# Side-chain replacements in a minibinder against a Bacillota tetraphosphatase

The target was bis(5'-nucleosyl)-tetraphosphatase (asymmetrical) from Bacillota: MRYEKSCGAVVFRQIGETWHVLLIRHERGHHISFPKGHVEPGENERQTAEREVLEETGIRVSVDMRFRAENRYMARPDVEKLVVFFVGIAGDQEPVAQQGEVAVAEWVDVDQAFERLTYEHDRRILRRALRYVRKGIAK

The starting binder was a helical protein of 93 residues: SLEILEERKEIAEAMQEEIKEIQRERAARVLEIQAEVRENAGGLSPEEVEEILNAIVEGYNQKQQEYSQLYDILQNMIDDLEQMYEEELAALQ

Predicted starting complex, target first:
Amino acid sequence: MRYEKSCGAVVFRQIGETWHVLLIRHERGHHISFPKGHVEPGENERQTAEREVLEETGIRVSVDMRFRAENRYMARPDVEKLVVFFVGIAGDQEPVAQQGEVAVAEWVDVDQAFERLTYEHDRRILRRALRYVRKGIAK
Amino acid sequence: SLEILEERKEIAEAMQEEIKEIQRERAARVLEIQAEVRENAGGLSPEEVEEILNAIVEGYNQKQQEYSQLYDILQNMIDDLEQMYEEELAALQ
Repeated sequence: MRYEKSCGAVVFRQIGETWHVLLIRHERGHHISFPKGHVEPGENERQTAEREVLEETGIRVSVDMRFRAENRYMARPDVEKLVVFFVGIAGDQEPVAQQGEVAVAEWVDVDQAFERLTYEHDRRILRRALRYVRKGIAK
Repeated sequence: SLEILEERKEIAEAMQEEIKEIQRERAARVLEIQAEVRENAGGLSPEEVEEILNAIVEGYNQKQQEYSQLYDILQNMIDDLEQMYEEELAALQ
């Protein structure tokens, strides 16, 4: 079994009483998901998540690691992938999609985000993350 | 009443641990199945073997998603119990 590991974050912005979540649409495959990417040599999970959010979307965020969601799946025969997500609150920032990798980076109203996410596991993660930040625990 | 909340939380956590054990057992089993497919692949093209292996991966991932959904339901219950515990504790002060 070969192993791959990526880290990312479910990044929120609150506008009035409405929550928005940072989503990307990938250039390749056109799927809609949270920003994430592979762990680089010498990085821990926090460093990877914050770097990938910044690289893919231009959003600067400090993640709250007290929230941790994992998605573990077999990406292809003999390859298991682990994706770890934390949460963050970004405040008043506008995203800029990473040229060549990300087609669209945008704040999406969370009710719409449930419909727009490509994968069911991302919807489950969003549900947990939204519940977490609504309790006012996320930083 | 704090004791009851703790007990309910412990039960939910034990169920989560059982789900993770099932997922680990299924991961180990899928590797055995893949090895059997490769070992017994005589007469099949490499492309045919890959199609079989991909179908096995699809079935594995679908079932693991179902278990992960149950895990998340239990996590929501745990989060609720933790909130109730904190509220009860604050009311005692």

The site combined a strand and loop around target M74 and P77 with a basic helix bearing R124, R128, R131 and K135. The binder's second helix spanned both regions, with additional contacts from its first. All structures and effects on binding described here were computed, not measured. Each design was built on the incumbent, the best design up to that point, and compared with it.

## D80Y

D80Y was expected to reduce affinity sharply. Binder D80, on the second helix, had formed a salt bridge with target R131. Tyrosine removed the negative charge, probably costing that pairing, and the binder could no longer be placed reliably.

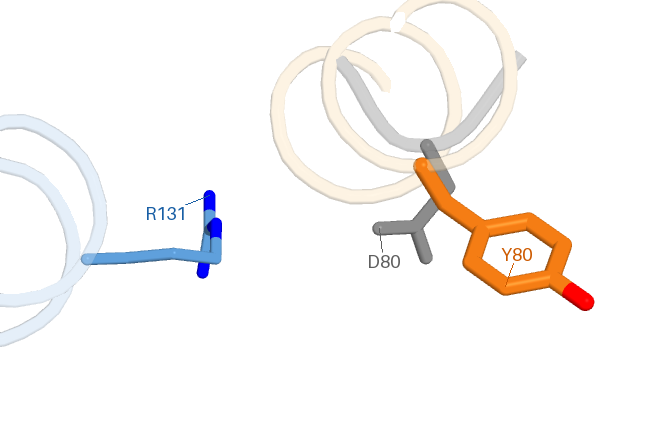
D80Y beside target R131, with the old side chain gray, the new one orange and target residues blue. The close-ups each come from a single predicted structure, whose polar contacts are dashed; the text follows the consensus of the predictions, so the two can differ.

## N61I

The predicted effect of N61I was strongly negative. Binder N61, midway along the second helix, had rested against target M74 and hydrogen-bonded to its backbone. Isoleucine's side chain cannot form that bond, which may explain why no dependable binding mode emerged.

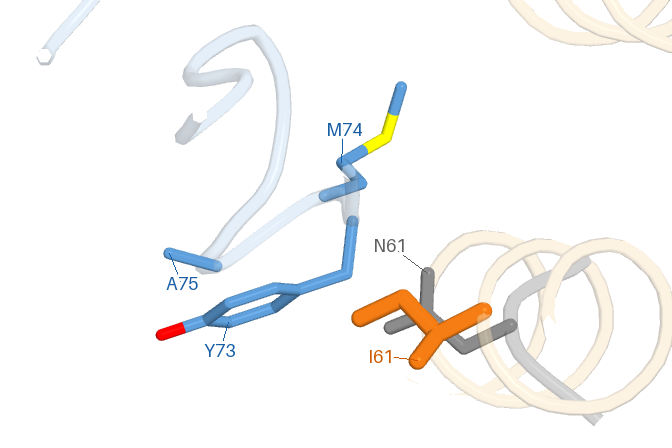
N61I overlaid on the earlier pose, near target Y73, M74 and A75.

## D79M

D79M was expected to reduce affinity. The backbone of binder D79 had hydrogen-bonded to target K135, whereas the variant's position was uncertain. Methionine retains the same backbone, so the contact alone did not explain the result; losing an acid near a basic surface may have mattered.

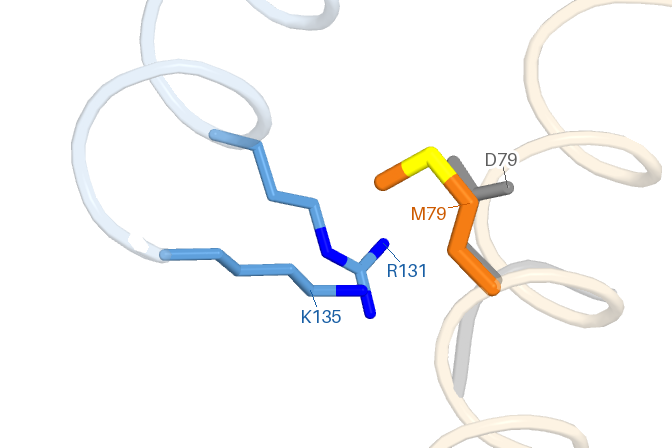
D79M overlaid on the earlier pose, near target R131 and K135.

## D72W

For D72W, the predicted effect was large and negative. Binder D72 had formed salt bridges with both R124 and R128 on the target helix. Bulky, neutral tryptophan could replace neither, a likely reason the model found no convincing complex.

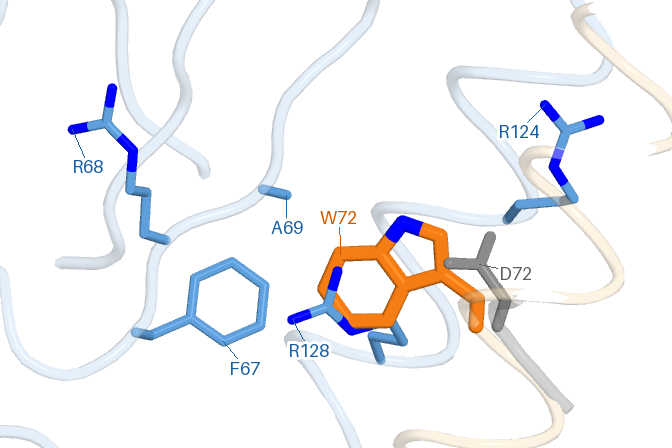
D72W overlaid on the earlier pose, with target F67, R68, A69, R124 and R128.

## Q34A/L53F

Q34A/L53F left predicted affinity essentially unchanged. Binder position 34, on the first helix, remained marginal, while F53 lay against target P77 as leucine had. Binder V30, V57 and Y60 gained contacts with target M74, R76 and E80, respectively, but binder R38 lost its salt bridge to target D78. These shifts may have offset one another, and the pair was not retained.

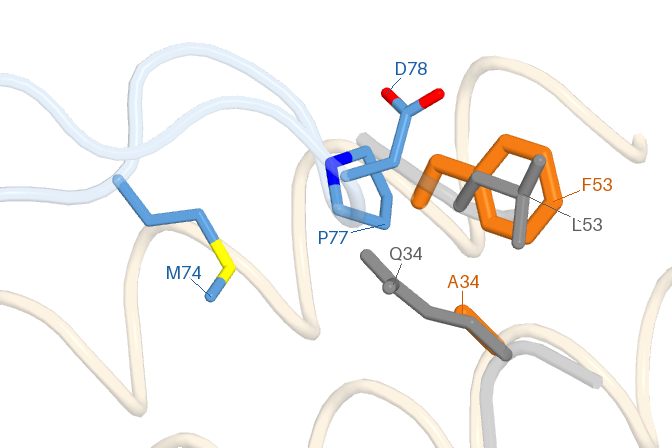
Q34A/L53F with target M74, P77 and D78.

## N76G

A steep reduction in affinity was expected from N76G. Binder N76 had packed against target R131 and hydrogen-bonded to it through both side chain and backbone. Glycine lacks a side chain and tends to destabilize helices; either could account for the poorly defined complex.

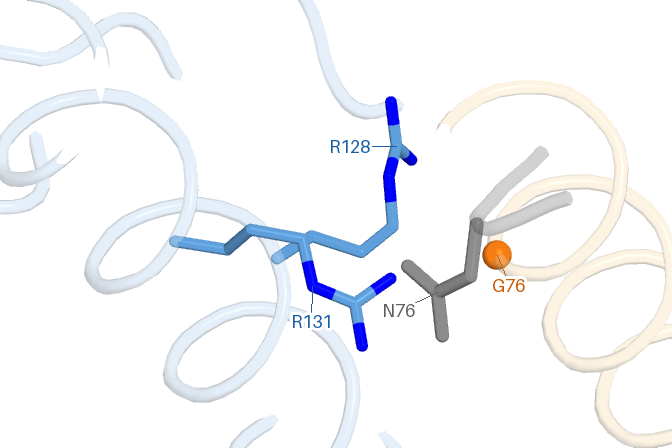
N76G near target R128 and R131.

## V30I/N76Q

Together, V30I/N76Q had a negative predicted effect. Binder V30, on the first helix, had only grazed target M74, while binder N76 engaged target R131. The variant had no reliable placement. Glutamine's extra carbon may have mispositioned the amide, but the two replacements could not be judged separately. The starting design remained the incumbent.

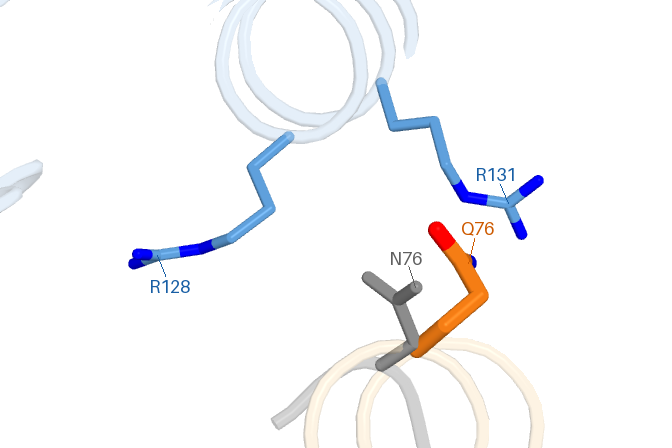
N76Q near target R128 and R131.

## E50Y

E50Y was expected to enhance affinity, and this design became the incumbent. Binder E50, early in the second helix, had made no consistent target contact. Tyrosine reached target P77, and the gain plausibly came from the favorable packing of an aromatic ring against proline.

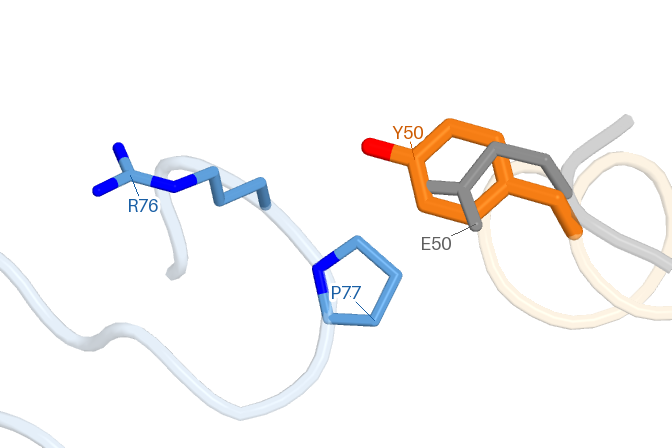
E50Y near target R76 and P77.

## S68F

The predicted effect of S68F was positive, so it joined E50Y in the incumbent. Binder S68 had scarcely reached target R124. Phenylalanine packed against that arginine and target strand residues E70, N71 and R72, apparently filling space between helix and strand. Binder V30 also gained contact with target M74.

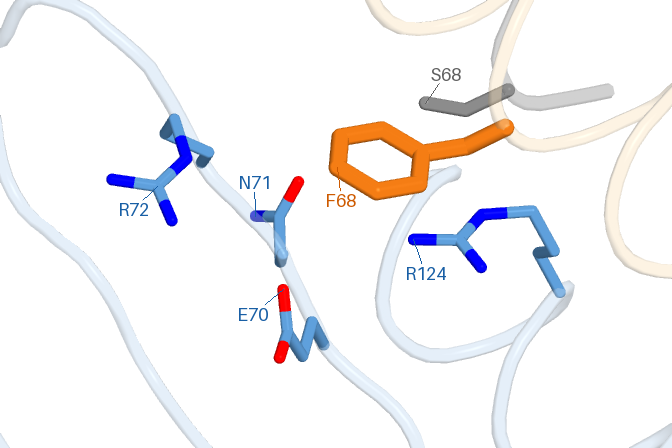
S68F with target E70, N71, R72 and R124.

## F68Q

F68Q was expected to reduce affinity, and phenylalanine stayed. Glutamine kept contact with target R124 but lost target E70, N71 and R72. Like serine, it failed to span the gap, suggesting that a broad nonpolar ring suited this position.

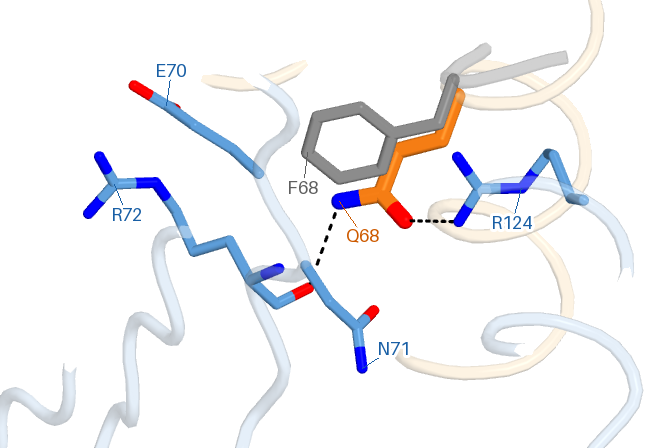
F68Q with target E70, N71, R72 and R124.

## K20N

With K20N, the predicted effect was markedly negative. In the incumbent, K20 on the binder's first helix formed a salt bridge with target E70; shorter, neutral asparagine made no lasting contact. Binder R38 also lost its bridge to target D78, although binder Q34 gained a hydrogen bond to the backbone of target P77. Weaker charge pairing was a possible cause.

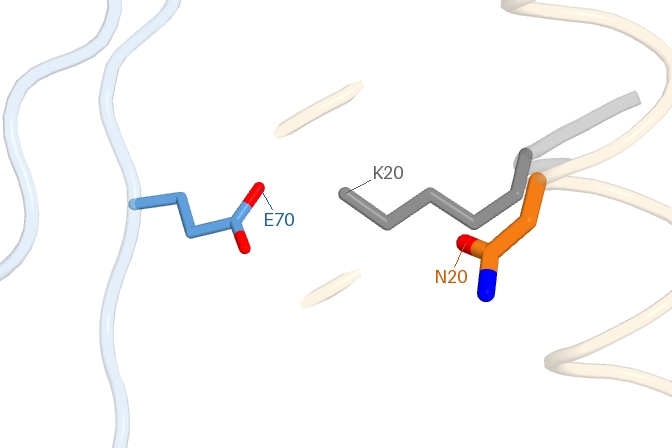
K20N near target E70.

## Y60F

Y60F was expected to reduce affinity. Binder Y60 packed against target M74 and, in the incumbent, hydrogen-bonded to target E80. Phenylalanine preserved the packing but lacked the hydroxyl for that bond. A new hydrogen bond from binder Q34 to the backbone of target D78 apparently did not compensate.

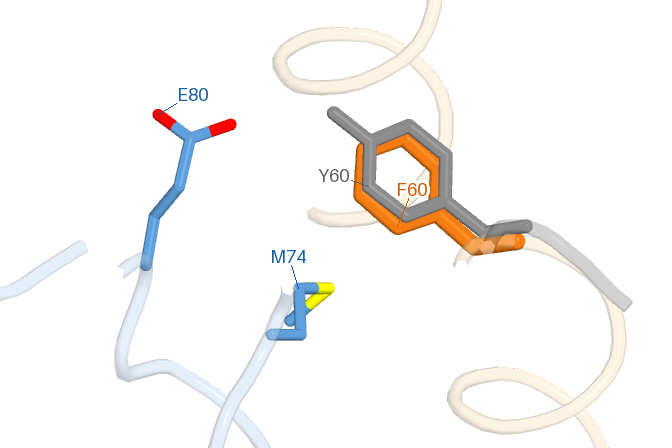
Y60F with target M74 and E80.

## Y60L

The predicted effect of Y60L was severely negative. Leucine removed both the hydroxyl that bonded to target E80 and the ring that met target M74, and the binding mode became uncertain. Comparison with Y60F suggested that each part of the tyrosine contributed.

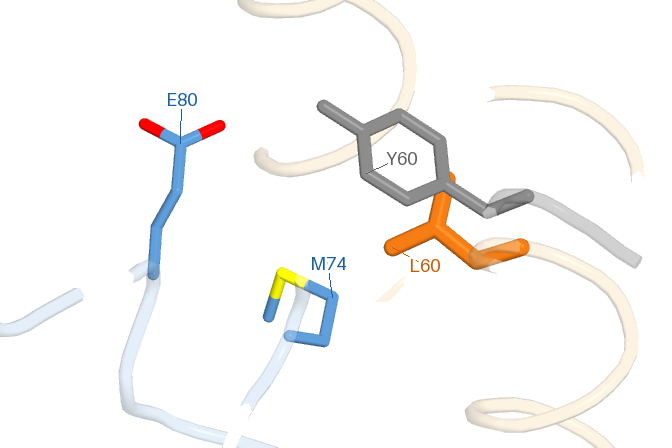
Y60L with target M74 and E80.

## R38A

R38A was expected to reduce affinity greatly. Binder R38, on the first helix, had paired with D78 in the target loop. Alanine could not, and no trustworthy placement resulted. The bridge alone was an incomplete explanation, since Q34A/L53F had lost it without penalty.

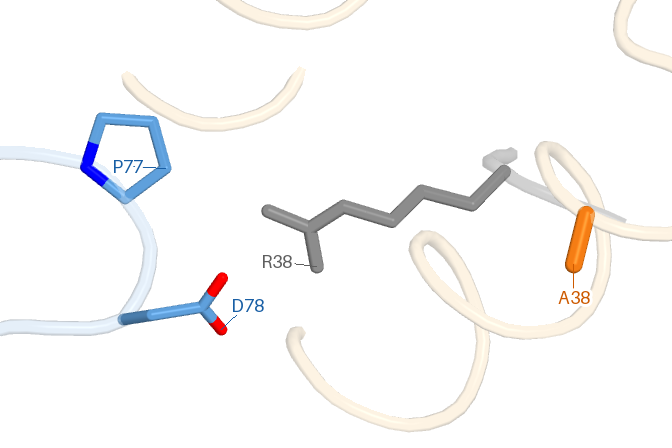
R38A overlaid on the earlier pose, near target P77 and D78.

## A27L/L70Q

A27L/L70Q had a positive predicted effect, and both replacements entered the incumbent. On the binder's first helix, L27 packed against target E80, which alanine had only brushed. Binder position 70 made no stable target contact before or after. The added packing may have helped, but neither replacement was tested alone. The gain came despite the loss of binder V30's contact with target M74 and binder R38's bridge to target D78.

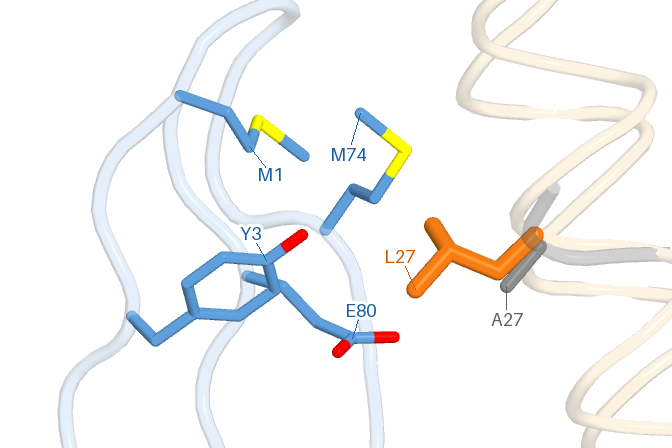
A27L with target M1, Y3, M74 and E80.

## Q34M

No appreciable change in affinity was expected from Q34M. Binder Q34 by then rested against target P77, and methionine contacted both P77 and M74 of the target. The additional nonpolar contact brought no evident benefit, so glutamine was kept.

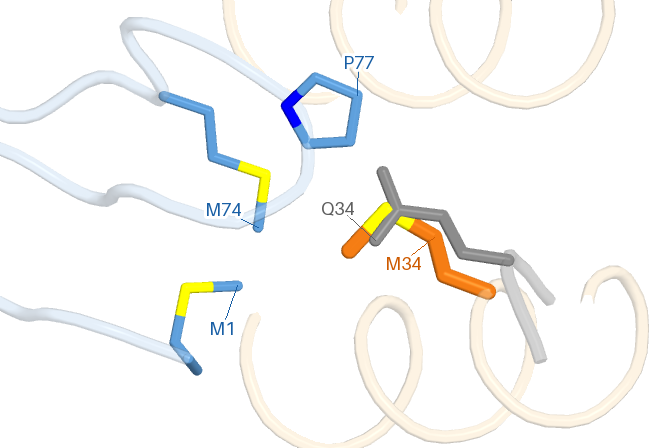
Q34M with target M1, M74 and P77.

## K20R/Y71W

The predicted effect of K20R/Y71W was neutral, and the incumbent stood. In it, neither binder K20 nor Y71 held a consistent target contact. R20 formed a salt bridge with target E70 but also approached the like charges of target R68 and R72, so attraction and repulsion may have cancelled. W71 only skimmed target R128.

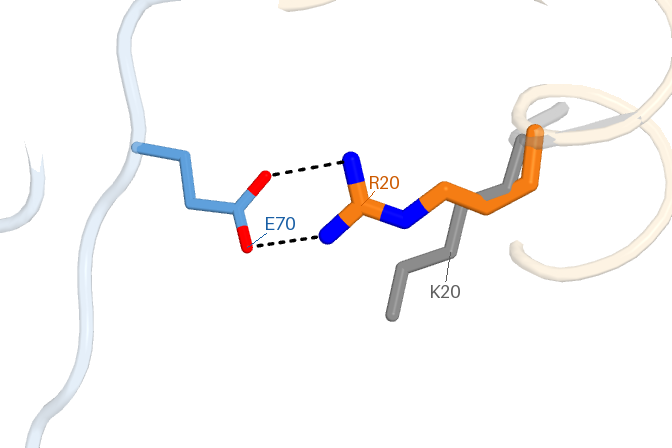
K20R near target E70.

## The final design

The best design carried A27L/E50Y/S68F/L70Q. It had a confidently modelled interface and was expected to bind far more strongly than the starting design.

Its sequence was: SLEILEERKEIAEAMQEEIKEIQRERLARVLEIQAEVRENAGGLSPEEVYEILNAIVEGYNQKQQEYFQQYDILQNMIDDLEQMYEEELAALQ

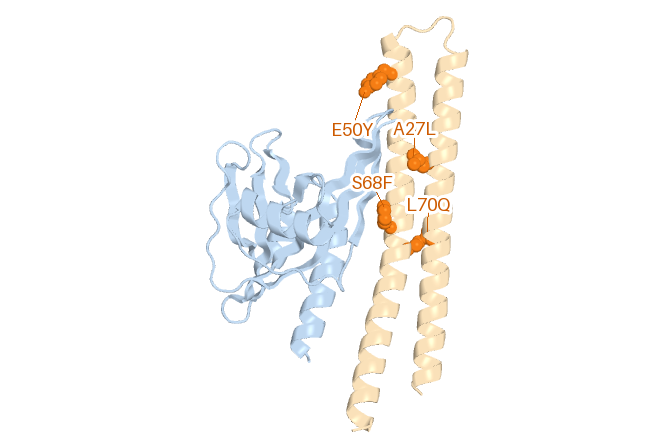
The final complex, with the target pale blue, the binder pale orange and the side chains that differ from the start as orange spheres.

## What the target wants from a binder

Around target M74 and P77, the predictions favored nonpolar packing supported by hydrogen bonds. Binder Y50, L53 and V57 covered the proline, Y60 supplied a ring for target M74 and a hydroxyl for target E80, and N61 offered an amide to the target backbone. Between the target's strand and helix, phenylalanine at binder position 68 was preferred to serine or glutamine. Leucine at binder position 27 was favored only as tested, alongside L70Q.

Along the basic target helix, the predictions favored short acidic or polar side chains: binder D72 for target R124 and R128, N76 for R131, and D80 for R131 and K135. They also favored keeping binder D79, K20 and R38, although none held a steady target contact in the final model.

The changes to avoid, by these predictions, were exchanging those acids for large neutral residues, removing the amide at binder position 61 or 76, trimming Y60, and replacing K20 or R38 with short neutral residues. Aromatic rings appeared useful where they created new packing, and costly where they displaced a salt bridge.